Client: The target is a DUF2087 domain-containing protein from Actinomycetes: MSSRSSPPTVGRRLRLPEYADEATRALFRAFVRDGRLVTLPAKSVRRVQLLDHVAQLFEPGLRYTEPVVTRILSAVYDDHATLRRALVDHGFLSRHHGVYWRSGGTVDV

The starting nanobody, numbered sequentially along its chain, is: EVQLVESGGGLVQPGGSLRLSCAASDYTSSIDRMGWYRQAPGKGREFVAAIYSGSYIRYADSVKGRFTISRDNSKNTVYLQMNSLRAEDTAVYYCAADEDDPSDHHYWGQGTQVTVSS

A model of the two together, with the target as the first chain:
């Protein structure tokens, strides 16, 4: 029996990936403290790279209501609405009628 | 303020190709991101593709392998090559751009219609 549909729980934090390259380590050093995003990067390439890591909190193939998205994002950033909007605007999440799902970002490779 | 001028939309049969163009002008700082969004009748606006300074590119999952975004920095012009078009690609396509400014304004073009119909 598999629990592949289990969504992330409230309180999950951003983690530096095991075997992260230097670019990823530098990104986390600059913008992440204690598993939380300190600020969104002003430069859009760095912002998008960081958003890809935030998107990993969401499992491909699952559907999320907005309250669940809010709880997941609030665990990693105070301004969850700005973060949610950025994930949609940059193509990591899609939404329709209050339901969100992963539609972009790095997956199983 | 940034002005975006789109072109290249039209009517095409399934499996066909179109190339969209969007030129930016009247910017006060360098253009950071240029990209494409689309809106089908009765649906919300959906991300399609974007290219960032430094040639970093992202695509929506639904268009990967069929659409290619590129940018001519000397003209601040972004292109979307759309191949293997399908009926579900029918939409108004909007160009978008962000200036490299903390204000992070989103600028939008007027939109160009793409219709894929047999």

Consultant: All structures and binding effects here are computed estimates, untested by experiment.

Client: What does S53L/R58G do in the binder's CDR2?

Consultant: Predicted affinity falls. S53 only grazes target V45, but R58 hydrogen-bonds to the backbone of target H90 and G91 and rests against F92. Glycine can do neither, though either edit could explain why the variant has no reliable placement.

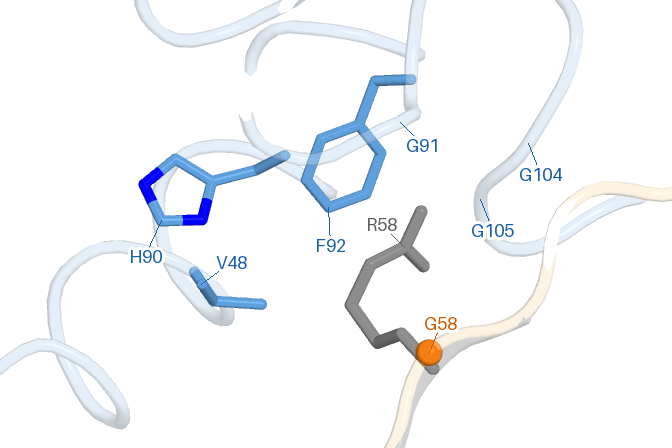
R58G overlaid on the earlier pose near target H90, G91 and F92, with the old side chain gray, the new orange and target residues blue. Throughout, dashed lines are the polar contacts of just the one model drawn; some don't hold up in repeat predictions, and the text doesn't count them.

Client: And the step R58N/E99L/H106R?

Consultant: It is less likely to bind, by the model, and its position is uncertain. Asparagine may be too short to replace R58's contacts, but CDR3 changes too, where E99 has no steady partner and H106 brushes target D89.

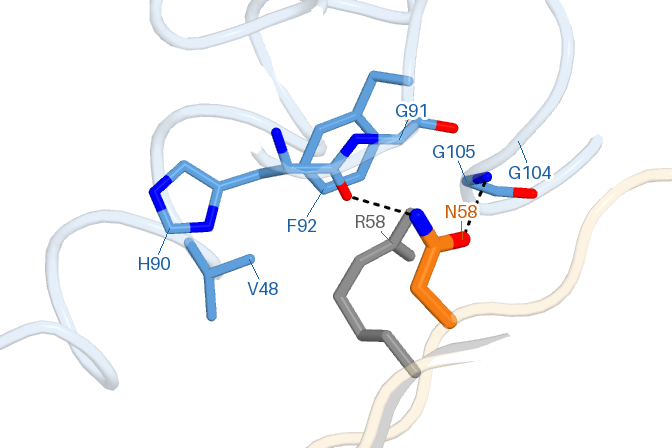
R58N with target H90, G91 and F92.

Client: What about Y56F/D100A/D104N?

Consultant: Modelled affinity drops, with no clear docking. CDR2's Y56, lying against target V45 and V48, loses its hydroxyl, while CDR3 loses acidic side chains that have no steady contacts. Their effects can't be separated.

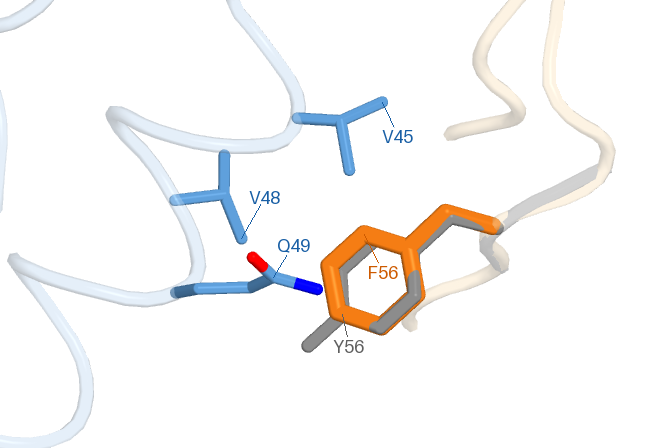
Y56F superimposed on the earlier pose beside target V45, V48 and Q49.

Client: Y56H alone?

Consultant: The model makes binding less likely and settles on no arrangement. Histidine's smaller, more polar ring probably covers the target's valines less well.

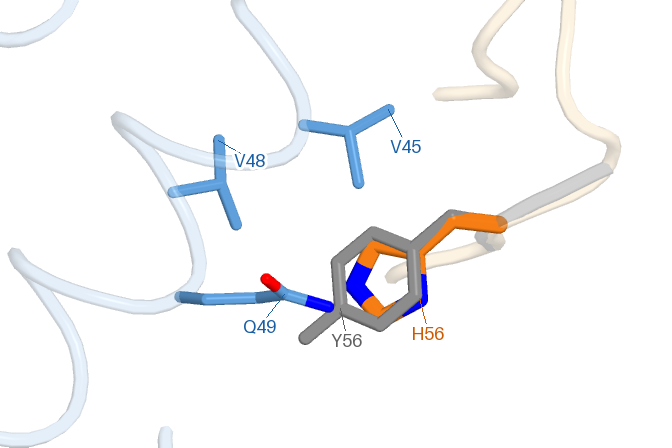
Y56H laid onto the earlier pose near target V45, V48 and Q49.

Client: How does R58K/D100E/D104T fare?

Consultant: Predicted affinity goes down, without a dependable complex. Lysine keeps the charge but lacks the guanidinium group with which R58 can bond to the target's backbone. The CDR3 edits may also contribute.

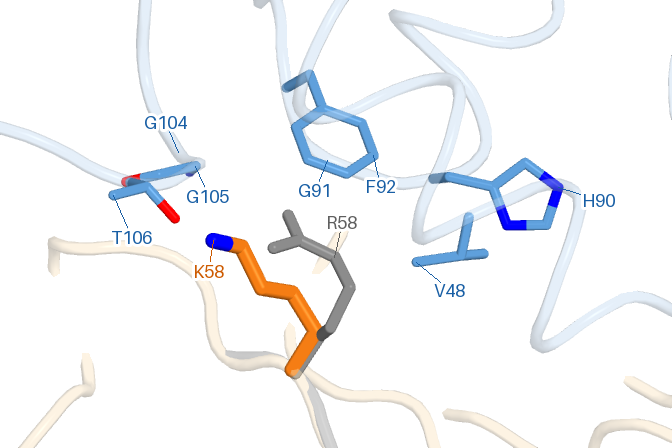
R58K overlaid on the earlier pose by target H90, G91 and F92.

Client: What happens with Y56I?

Consultant: Binding becomes less likely, by the model, and the placement is unresolved. Isoleucine is hydrophobic, but its branched shape may not replace a flat ring against target V45 and V48.

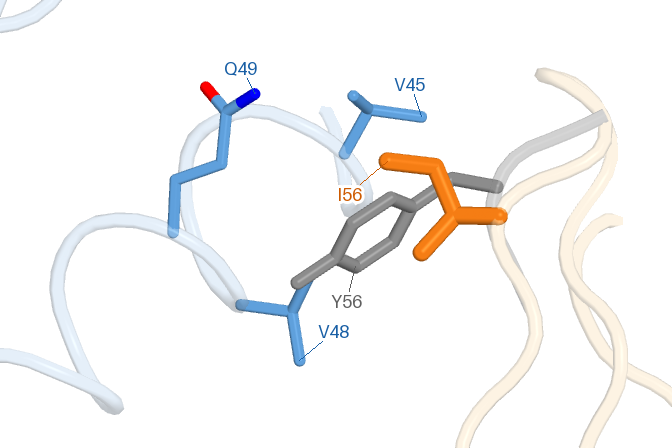
Y56I with target V45, V48 and Q49.

Client: And Y52N, in CDR2?

Consultant: Computed affinity falls. Y52 lies against target V45, V48 and H90 and hydrogen-bonds to H90. Asparagine presumably lacks the reach for both jobs, and no trustworthy complex emerges. The starting design remains the incumbent.

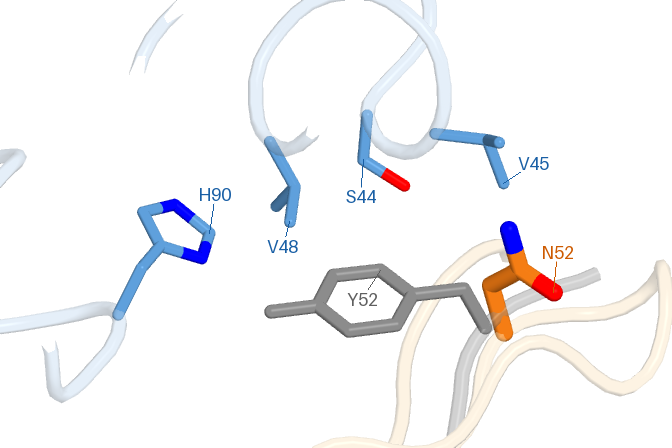
Y52N superimposed on the earlier pose near target V45, V48 and H90.

Client: What does R33F do in CDR1?

Consultant: Predicted affinity rises, making this the incumbent. R33 rests against target H90, whereas F33 only skims S44, and binder Y56 gains contact with target Q49. F33's own contacts don't explain the gain; removing a positive charge near an arginine-rich target may help.

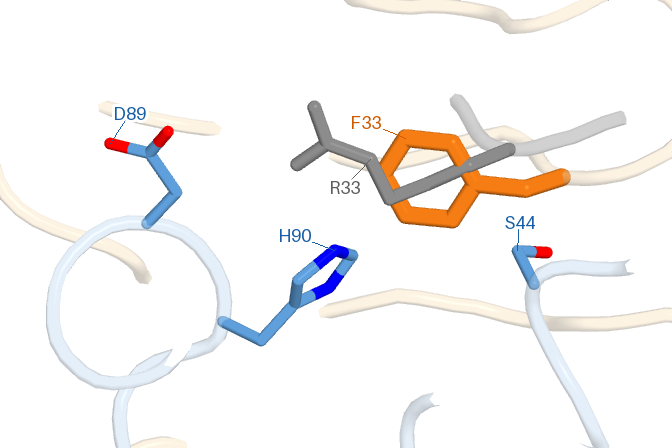
R33F with target S44, D89 and H90.

Client: From there, F33L/S53H?

Consultant: This step is much less likely to bind, by the model, and has no convincing placement. F33 and S53 only graze target S44 and V45, respectively, so lost contacts explain little. Losing the ring or crowding position 53 could matter.

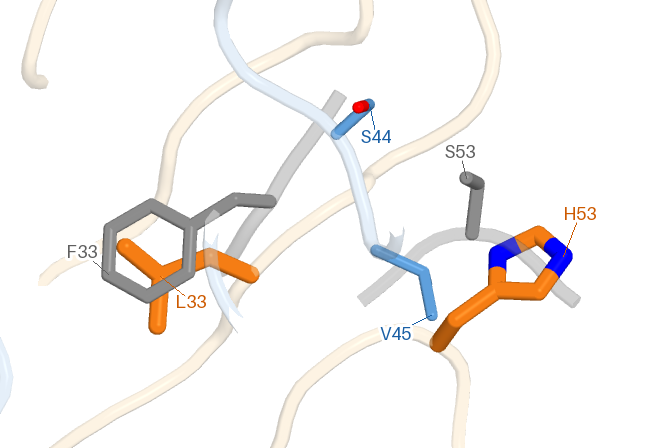
F33L/S53H with target S44 and V45.

Client: How about Y52D?

Consultant: Predicted affinity falls sharply. The incumbent's Y52 covers target S44, V45 and V48 and hydrogen-bonds to H90. Aspartate, like asparagine, seems too short and polar for this patch, and the docking becomes uncertain.

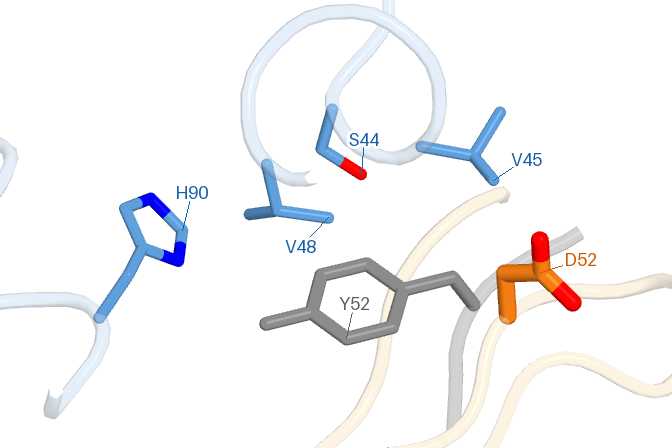
Y52D laid onto the earlier pose by target S44, V45, V48 and H90.

Client: And R58E/D100Y?

Consultant: Binding is far less likely in the model, with no reliable geometry. Glutamate cannot donate R58's hydrogen bond to the backbone of target H90, and puts a negative charge beside F92. Tyrosine also removes the salt bridge that binder D100 now makes with target K43. Either could hurt.

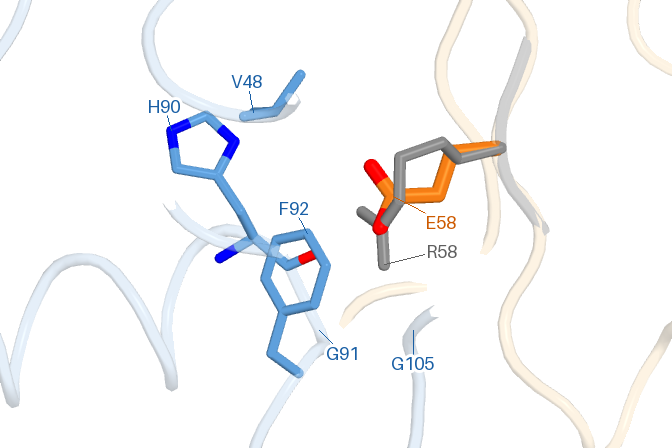
R58E overlaid on the earlier pose near target V48, H90 and F92.

Client: What about R58L?

Consultant: It is more likely to bind, by the model, and joins R33F in the incumbent. Leucine gives up the hydrogen bond to target H90 but nestles against V48 and F92, while binder F33 and Y52 gain packing against H90. Hydrophobic fit apparently outweighs that bond, and glycine, asparagine, lysine and glutamate would all supply it less well.

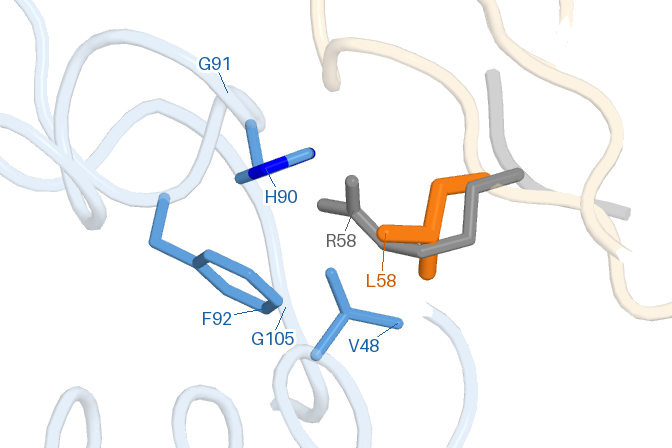
R58L with target V48, H90 and F92.

Client: What does Y56F do by itself?

Consultant: Modelled affinity drops steeply, and no stable placement is found. Y56 sits against target V45, V48 and Q49. Only its hydroxyl is removed, so that group seems important, though no hydrogen bond appears to explain why.

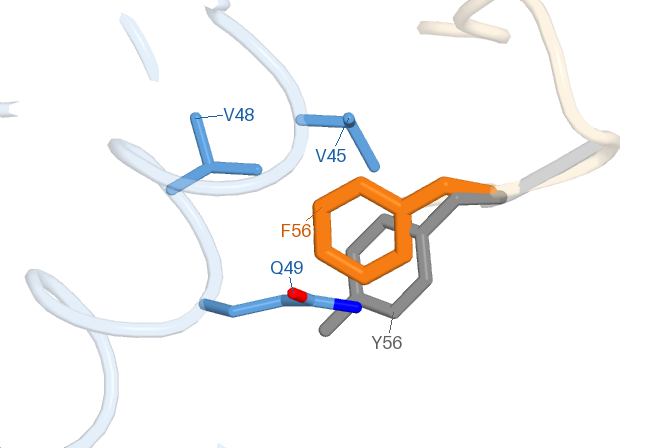
Y56F superimposed on the earlier pose beside target V45, V48 and Q49.

Client: And F33Y/S55D/H105P?

Consultant: The model rates binding far less likely and leaves the complex unresolved. Tyrosine adds a hydroxyl to the ring resting on target H90. Binder S55 and H105 have no steady contacts, though proline could distort CDR3. No single edit can be blamed.

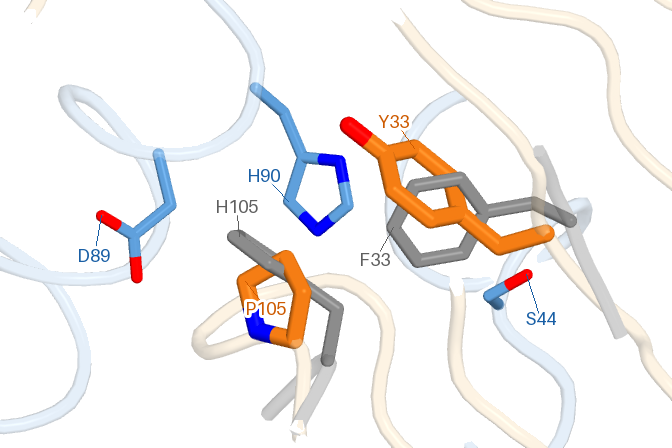
F33Y/H105P overlaid on the earlier pose near target S44, D89 and H90.

Client: How does Y56L fare?

Consultant: Predicted affinity falls a long way, without a credible docking. As with isoleucine, hydrophobicity alone seems unable to replace tyrosine across target V45, V48 and Q49.

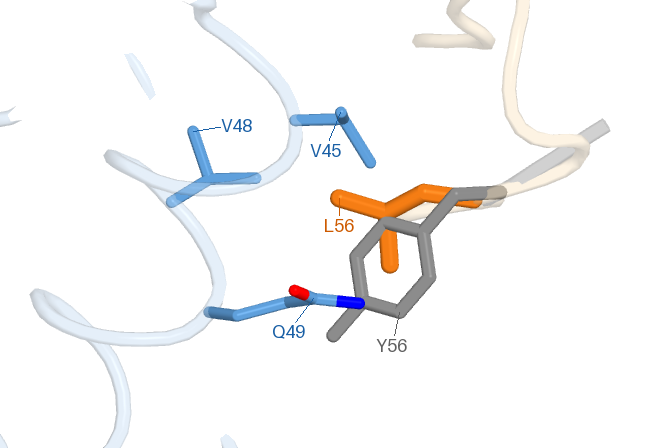
Y56L laid onto the earlier pose by target V45, V48 and Q49.

Client: What about D32Y, in CDR1?

Consultant: That is much less likely to bind, by the model. D32 fits against target S44, hydrogen-bonding to its side chain and backbone. A bulky tyrosine probably can't reproduce this compact grip, and the placement turns uncertain.

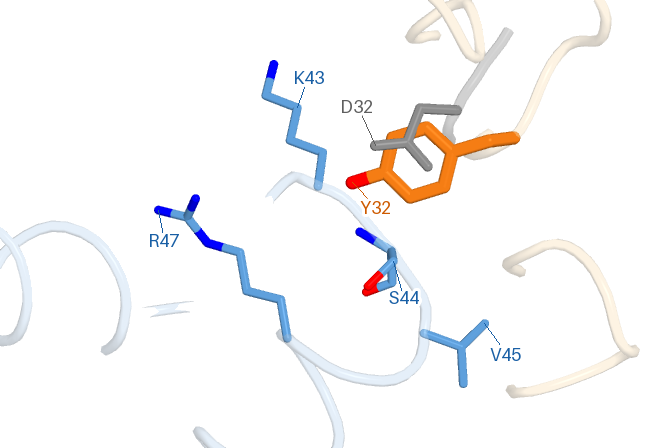
D32Y with target K43, S44, V45 and R47.

Client: And S55D/H106Y?

Consultant: Predicted affinity rises, and both edits enter the incumbent. Binder H106 has no steady partner at this point, but Y106 reaches target D89 and hydrogen-bonds to H90. Position 55 stays out of steady contact. Tyrosine is the more visible explanation, though this step doesn't isolate it.

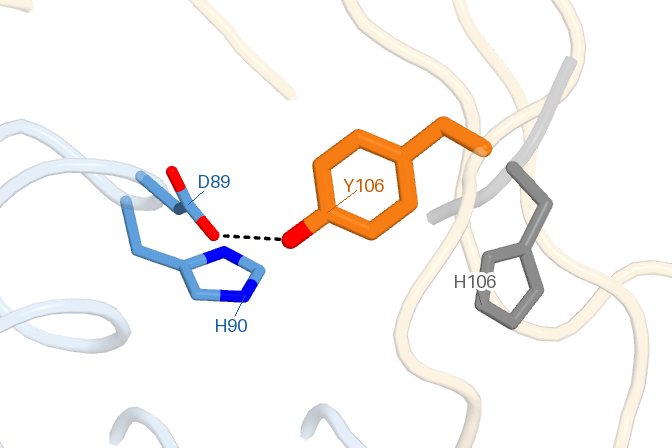
H106Y with target D89 and H90.

Client: What does S53D/I57T/H105E do?

Consultant: Binding is more likely, by the model, so these edits are kept. D53 settles against target V45, which S53 only brushed, while binder positions 57 and 105 have no steady contacts before or after. Binder D100 loses its packing against target K43, and Y106 its hydrogen bond to H90. The contacts hardly explain the gain; added negative charge may suit this basic target.

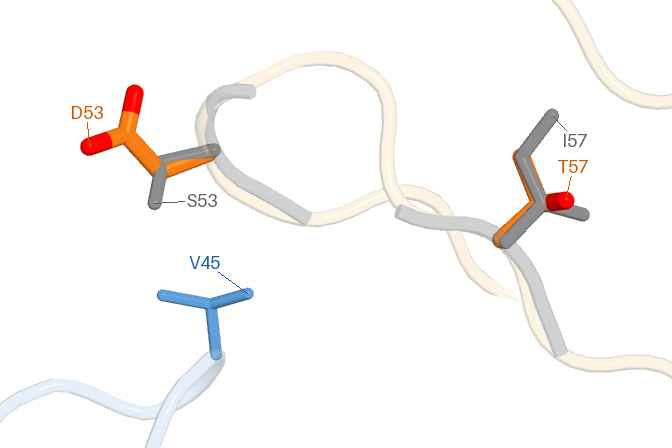
S53D/I57T with target V45.

Client: Which design is best overall?

Consultant: This incumbent, carrying R33F/S53D/S55D/I57T/R58L/H105E/H106Y. Its predicted affinity is far above the start's, and its interface is modelled with confidence: EVQLVESGGGLVQPGGSLRLSCAASDYTSSIDFMGWYRQAPGKGREFVAAIYDGDYTLYADSVKGRFTISRDNSKNTVYLQMNSLRAEDTAVYYCAADEDDPSDEYYWGQGTQVTVSS

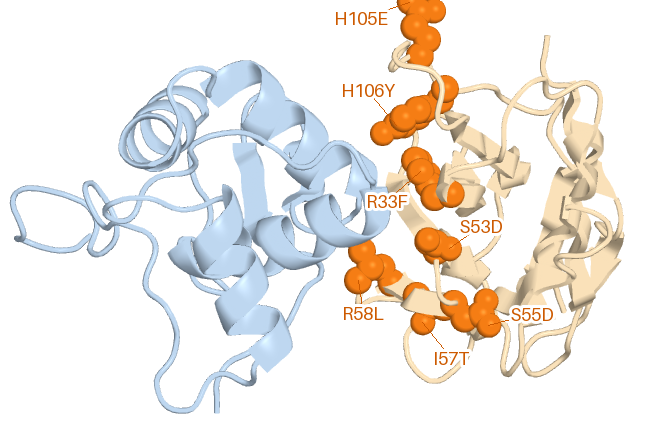
The whole final complex, target pale blue and binder pale orange, with side chains that differ from the start as orange spheres.

Client: So what does this target want from a binder?

Consultant: The predictions favor tyrosines at binder positions 52 and 56 over the helix bearing target V45 and V48, with Y52 also hydrogen-bonding to H90. They favor leucine at 58 against target V48 and F92, phenylalanine at 33 against H90, and a compact aspartate at 32 to hold S44. Binder Y106, which ends up hydrogen-bonded to target D89, and the added acidic residues look useful, although they only arrive in combinations.

The binder's framework contributes too, though no step varies it: Y37 bonds to the backbone of target D89, F47 rests against H90 and G91, and D61 holds S103 and G104.

By the model, avoid shrinking Y52, replacing Y56 even with phenylalanine, or putting a bulky ring at 32. At 58, the predictions favor hydrophobic packing over a charged side chain.